Nanobody design against a putative bacterial transcriptional regulator

The target was a putative transcriptional regulator from bacteria, possibly a single domain of it. The site lay on helices and their adjoining loops.

Target sequence: MTCTYDEMYLSDVQKNLGFFFQLLLHNMGLSPMESQNVFLDSIIPAQIENANPDFLCGKSGYELAMLALPHKDLSKVIEEAIQEPFYPQAEYWTGFVLAFCQWKNNIPFDRILKRYSLEHILQNYPLLHEADVTKIEQIIMEKVNEN

Starting nanobody: QVQLVESGGGLVQPGGSLRLSCAASGSIIDTYPMGWYRQAPGKQRELVAHINVLDTTYYADSVKGRFTISRDNAKNTVYLQMNSLKPEDTAVYYCNEARRYSGYYRRYNPDGAKSWGQGTQVTVSS

Predicted structure:
Amino acid sequence: MTCTYDEMYLSDVQKNLGFFFQLLLHNMGLSPMESQNVFLDSIIPAQIENANPDFLCGKSGYELAMLALPHKDLSKVIEEAIQEPFYPQAEYWTGFVLAFCQWKNNIPFDRILKRYSLEHILQNYPLLHEADVTKIEQIIMEKVNEN
Amino acid sequence: QVQLVESGGGLVQPGGSLRLSCAASGSIIDTYPMGWYRQAPGKQRELVAHINVLDTTYYADSVKGRFTISRDNAKNTVYLQMNSLKPEDTAVYYCNEARRYSGYYRRYNPDGAKSWGQGTQVTVSS
Repeated sequence: MTCTYDEMYLSDVQKNLGFFFQLLLHNMGLSPMESQNVFLDSIIPAQIENANPDFLCGKSGYELAMLALPHKDLSKVIEEAIQEPFYPQAEYWTGFVLAFCQWKNNIPFDRILKRYSLEHILQNYPLLHEADVTKIEQIIMEKVNEN
Repeated sequence: QVQLVESGGGLVQPGGSLRLSCAASGSIIDTYPMGWYRQAPGKQRELVAHINVLDTTYYADSVKGRFTISRDNAKNTVYLQMNSLKPEDTAVYYCNEARRYSGYYRRYNPDGAKSWGQGTQVTVSS
């Protein structure tokens, strides 16, 4: 099985999607369903799936959010997010996990999220955030591969 | 530090209306998702209305269709229009940020929010 892109980019994509979803879920107060739809309706999934280096590591997670929401000025909410001294990790972890799962399995983000929603990933944080990421990836892919 | 001042409460008969205002010192109104909470005697504080950074609104089932949250960023103010008031709506009403913690609206933890204001009392009785 071939990963979507070279593993050397994985930590950047995990970080970028971590901050992307943290901004949407935590700082902007979007529901998991809203956040999932903003992501899936943007150009970002296809660019990552096609291993475009500008979307793997050339843009930050906050810049990705600006691209996903081009009609909203996010400058103030991003400034507050950067200055926030303590922030919840579950929303970050959710994006981190999604990036890993897509990279390892080389399948479209929408195939993952239609079978295992962003809300379901988020709900696993209390029990699984300290486990190896392959544990949650296996749980997700078991559901994605169900007939 | 940001201060939040609630106003607009009062005594009203069942079926009446009130408009609550939440004035903020600082940029909290246009920067963070905002919510109206209420606390009745002997009960925990609960989120009843929420407006996120994209102006999407959420309402607790008990107030859906009767309450409307809105925001005026130029005045740095959040409003709660309350119509068709019932005795069960009697509570002290508070505004605060409503950022998500752990991904659920009901888990917007009041203990993790900024300082609470004094609130505004709403009393619905004949």

Numbering runs sequentially along each chain, without an antibody scheme. At the start, the binder's CDR2 lay against target M28, G29, L30 and E34, CDR1 reached K76 and E80, and CDR3 met H26, E84 and E91. All structures and binding effects here were computed, not measured.

1. The first round tried G112R, at a CDR3 glycine with no lasting target contact. The predicted call: worse. The arginine found no partner either, but the binder shifted and its V53 lost a backbone hydrogen bond to target M28, suggesting an indirect effect on loop shape.

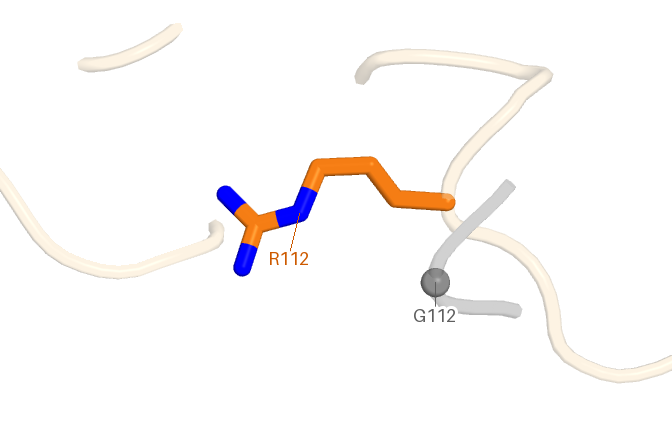
G112R, with the old side chain gray and the new orange; target residues, blue in close-ups, are too distant to appear. Here and below, any dashes link polar atoms that lie close in one sampled model; the discussion ignores those that don't recur across predictions.

2. Y104I and Y105R replaced CDR3 tyrosines, of which only Y105 grazed the target, at G29. The pair yielded a binder predicted to grip far less firmly than the working design, the best so far. No reliable pose emerged to show why.

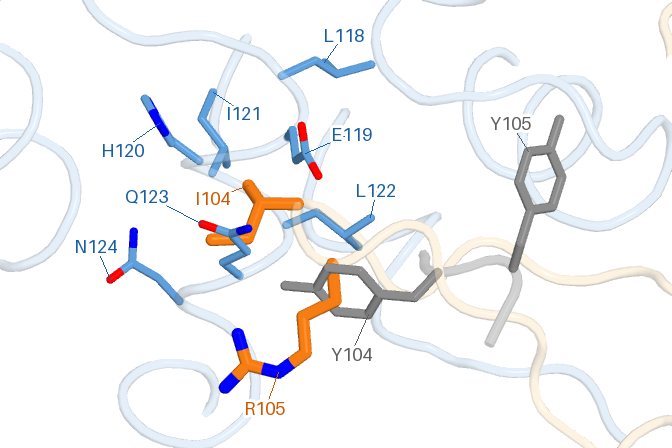
Y104I and Y105R laid onto the earlier pose, beside target L118 through N124.

3. Y105R alone replaced the tyrosine that grazed target G29. With it introduced, modelled binding loosened. The arginine made no stable contact, and the binder moved, its R100 and Y101 losing their hold on target H26. The tyrosine may have helped position this version of CDR3.

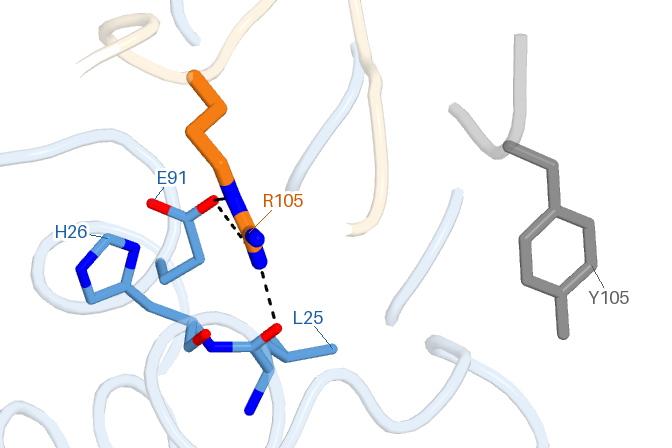
Y105R in the new pose, near target L25, H26 and E91.

4. R99T and Y101Q changed residues that both rested against target H26, with R99 also forming a salt bridge to target E84 and Y101 touching target P88. Versus the working design, the variant was predicted to bind far more weakly. It could not be placed reliably; losing those contacts probably mattered, but neither swap was tested alone.

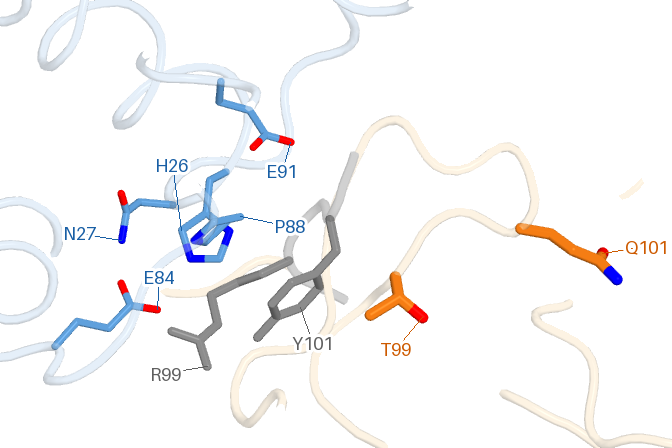
R99T and Y101Q laid onto the earlier pose, near target H26, E84 and P88.

5. N52D and L54R altered CDR2, where N52 touched target G29 and hydrogen-bonded to E34, while L54 nestled against target M28, L30 and K72. The computed call: far worse. No convincing pose remained. Repulsion from target E34 for the aspartate, or a largely nonpolar setting for the arginine, could have been responsible.

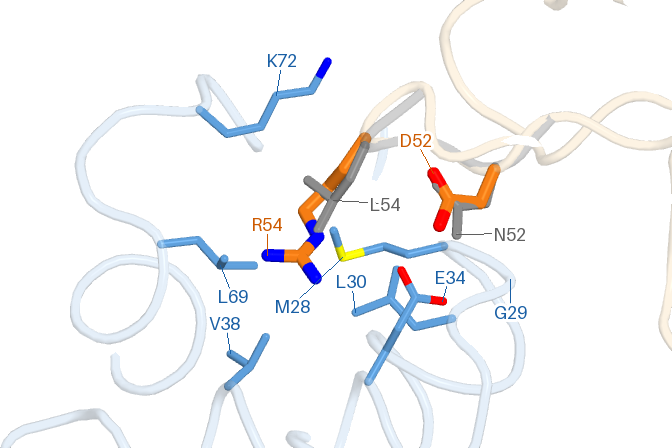
N52D and L54R laid onto the earlier pose, near target M28, L30, E34 and K72.

6. P33H replaced a CDR1 proline lying against target M28 and G29. It yielded a binder expected to hold far less firmly. The pose became uncertain, perhaps because histidine was too bulky so near the target's backbone.

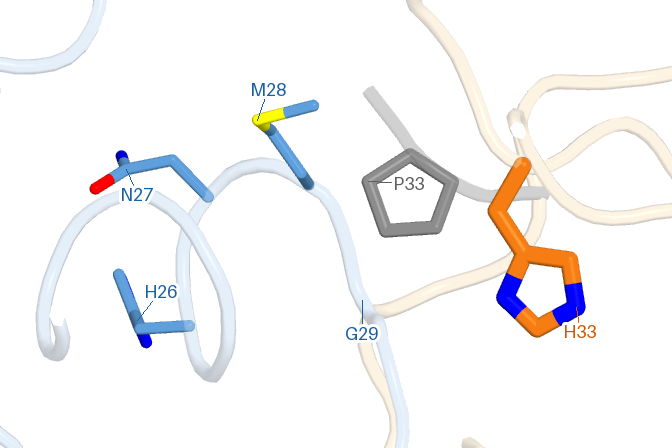
P33H beside target H26, N27, M28 and G29.

7. L54N put an amide in place of the leucine contacting target M28, L30 and K72. Once it was introduced, predicted binding was much looser. No dependable pose was found, plausibly because a polar group gave up water here without gaining a partner.

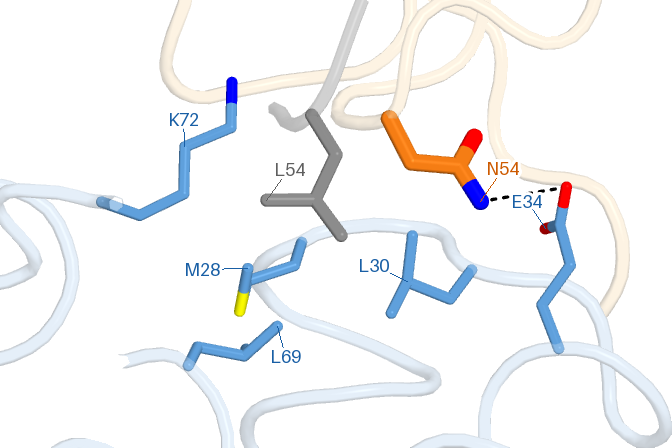
L54N among target M28, L30, L69 and K72.

8. L54A trimmed the same leucine, against target M28, L30 and K72, to a methyl group. Variant versus working design: they were predicted to bind about the same, and leucine stayed. Alanine still touched target L30, and binder Y58 gained a hydrogen bond to target E34, while binder S102 lost its bond to E91. Nonpolar character seemed to matter more than size.

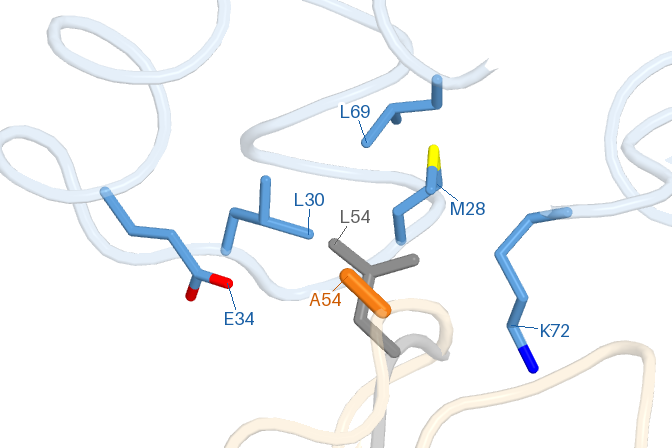
L54A among target M28, L30, E34 and K72.

9. R100Y replaced a CDR3 arginine that touched target G29 and made a backbone hydrogen bond to H26. The predicted call: better, so the swap entered the working design. Tyrosine kept that bond and settled against target L25, P32, E91 and L122. Its ring probably suited this largely nonpolar patch better than a charged group had.

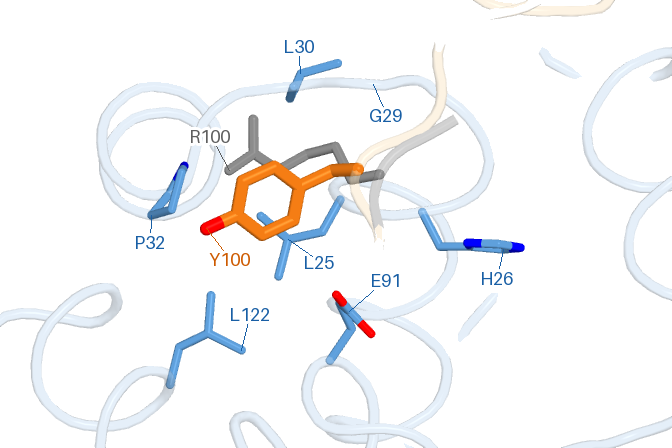
R100Y with target L25, H26, P32, E91 and L122.

10. G112R was tried on the new working design, where the glycine still lacked a stable contact. It yielded a binder modelled to grip far less firmly. The arginine remained unengaged, but the pose moved: binder Y105 reached target A90, Y125 and P126, while binder D30 lost its salt bridge to target K76 and binder V53 its backbone bond to M28. The effect again looked indirect.

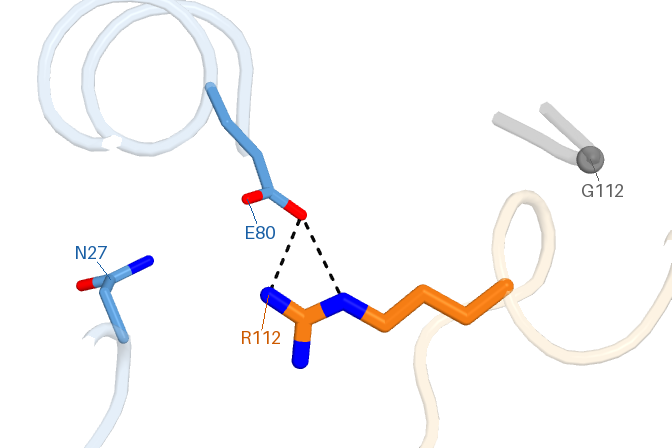
G112R in the new pose, with target N27 and E80.

11. V53L was combined with G112R. The valine touched target M28 and made backbone hydrogen bonds with M28 and K72; the glycine had no partner. With both introduced, predicted binding tightened, and both were carried forward. Leucine preserved the valine's contacts and also reached target V77, while R112 stayed unengaged. Only V53L separated this variant from the previous round's, so the longer nonpolar side chain probably anchored CDR2, though it was never tested without R112.

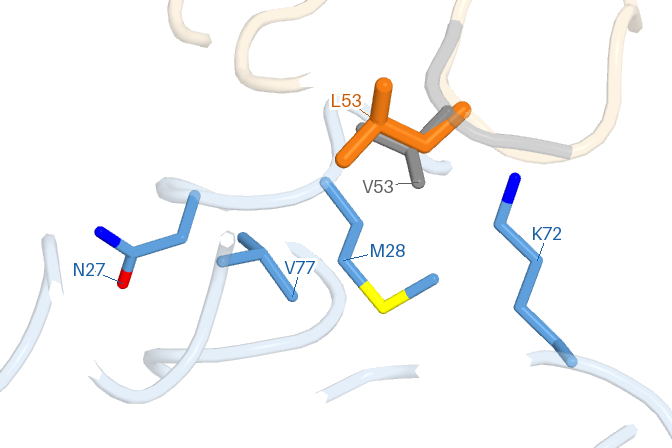
V53L with target N27, M28, K72 and V77.

12. T31D changed a CDR1 threonine resting against target K76. Set against the working design, the variant was expected to bind more weakly. Aspartate formed a salt bridge with K76, but binder D30 lost its own, the pose shifted, and binder Y100 lost its bond to target H26. The added acid apparently just competed for the same lysine.

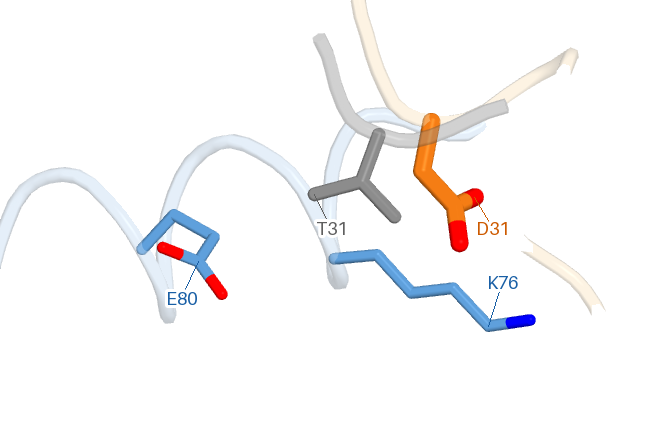
T31D beside target K76 and E80.

13. N52S shortened an asparagine that touched target G29 and L30 and hydrogen-bonded to E34 and the G29 backbone. The modelled call: worse. Serine retained only the L30 contact, probably being too short to bridge those polar partners.

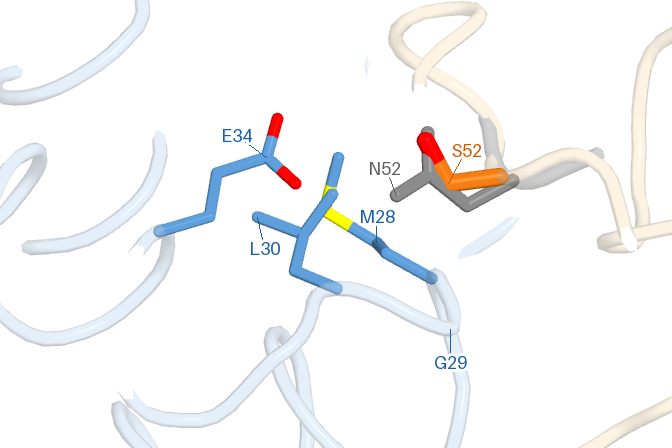
N52S beside target M28, G29, L30 and E34.

14. Y58N replaced a CDR2 tyrosine with no persistent target contact. It yielded a binder predicted to grip about as firmly, and was not kept. Asparagine was likewise unengaged, consistent with a position outside the interface.

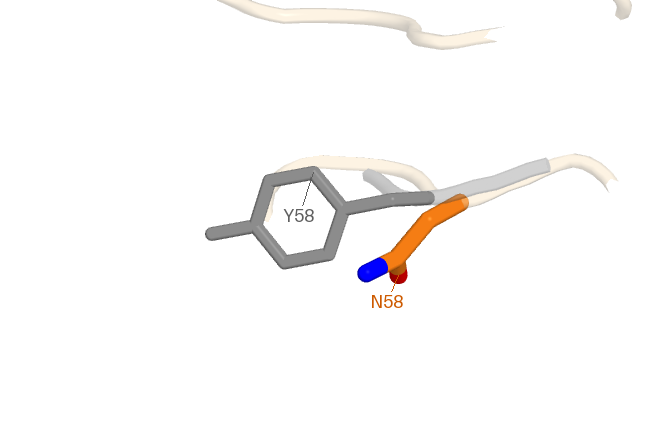
Y58N, with no target residue near enough to draw.

15. Y105R and R107G changed the tyrosine brushing target G29 and an arginine with no regular partner. With these introduced, computed binding held about steady, and neither was kept. Neither new residue engaged the target. Y105R had hurt in round 3, so the intervening swaps or R107G may have offset its cost.

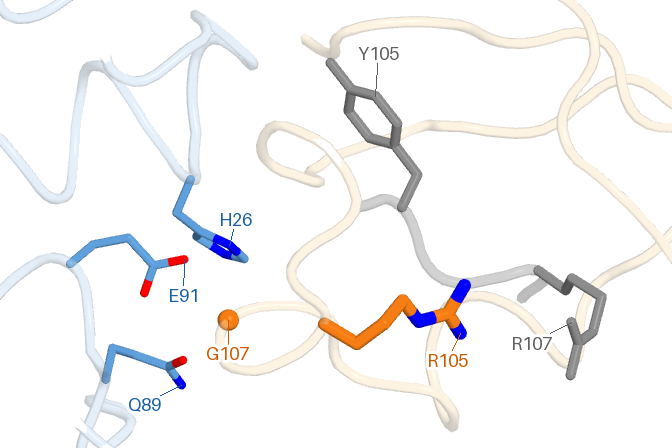
Y105R and R107G in the new pose, near target H26, Q89 and E91.

16. L54K replaced the leucine now lying against target M28, L30, L69 and K72. Versus the working design, the variant was predicted to bind far more weakly. It had no trustworthy pose. A positive charge probably fitted poorly among nonpolar side chains and beside target K72, in keeping with the earlier swaps here.

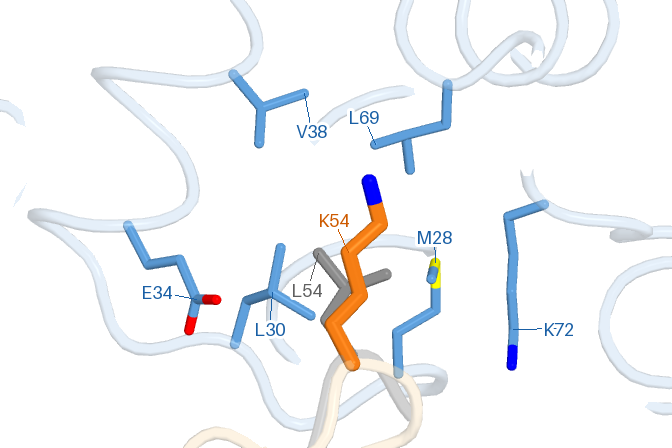
L54K laid onto the earlier pose, among target M28, L30, L69 and K72.

17. I28L and N52S changed a CDR1 isoleucine without lasting target contact and the asparagine bonded to target G29 and E34. The predicted call: far worse. Serine touched only G29, the new leucine made no stable contact, and binder L54 lost target L69. N52S alone had cost less, so I28L may have added harm by reshaping CDR1.

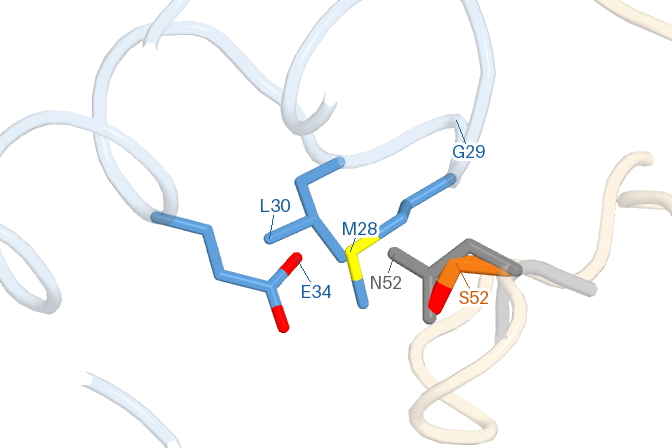
N52S from this pair, beside target M28, G29, L30 and E34.

The best design came from round 11 and carried V53L, R100Y and G112R. It was predicted to bind far better than the start, with moderate confidence in its modelled interface.

Final sequence: QVQLVESGGGLVQPGGSLRLSCAASGSIIDTYPMGWYRQAPGKQRELVAHINLLDTTYYADSVKGRFTISRDNAKNTVYLQMNSLKPEDTAVYYCNEARYYSGYYRRYNPDRAKSWGQGTQVTVSS

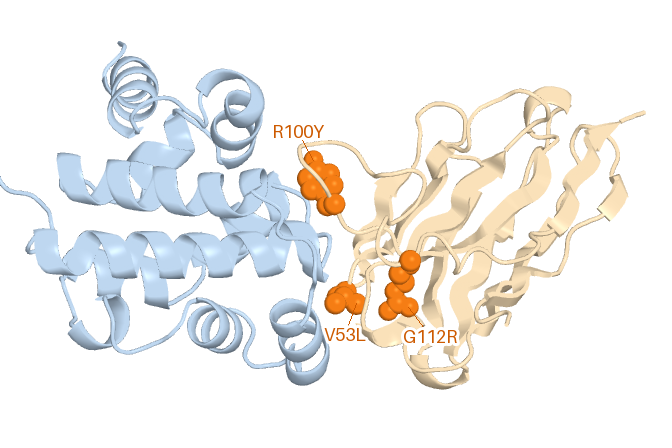
The final complex, with the target pale blue, the binder pale orange and the side chains changed from the start as orange spheres.

The predictions favored a binder built around the target's H26 to L30 stretch. In binder CDR2, that meant asparagine at 52 to bond with target G29 and E34, leucine at 53 to reach V77 while keeping its backbone bonds, and a nonpolar residue at 54, where alanine also served. In CDR3, they favored tyrosine at 100 against target L25 and P32, with binder R99 and Y101, tested only together, kept beside target H26. In CDR1, they favored proline at 33 and a lone acid, D30, facing target K76.

They disfavored polar or charged residues at binder position 54, serine at 52, histidine at 33 and another acid at 31. Position 58 tolerated asparagine, but little contact did not guarantee freedom: the predicted effects of arginine at 105 and 112 depended on the rest of the binder.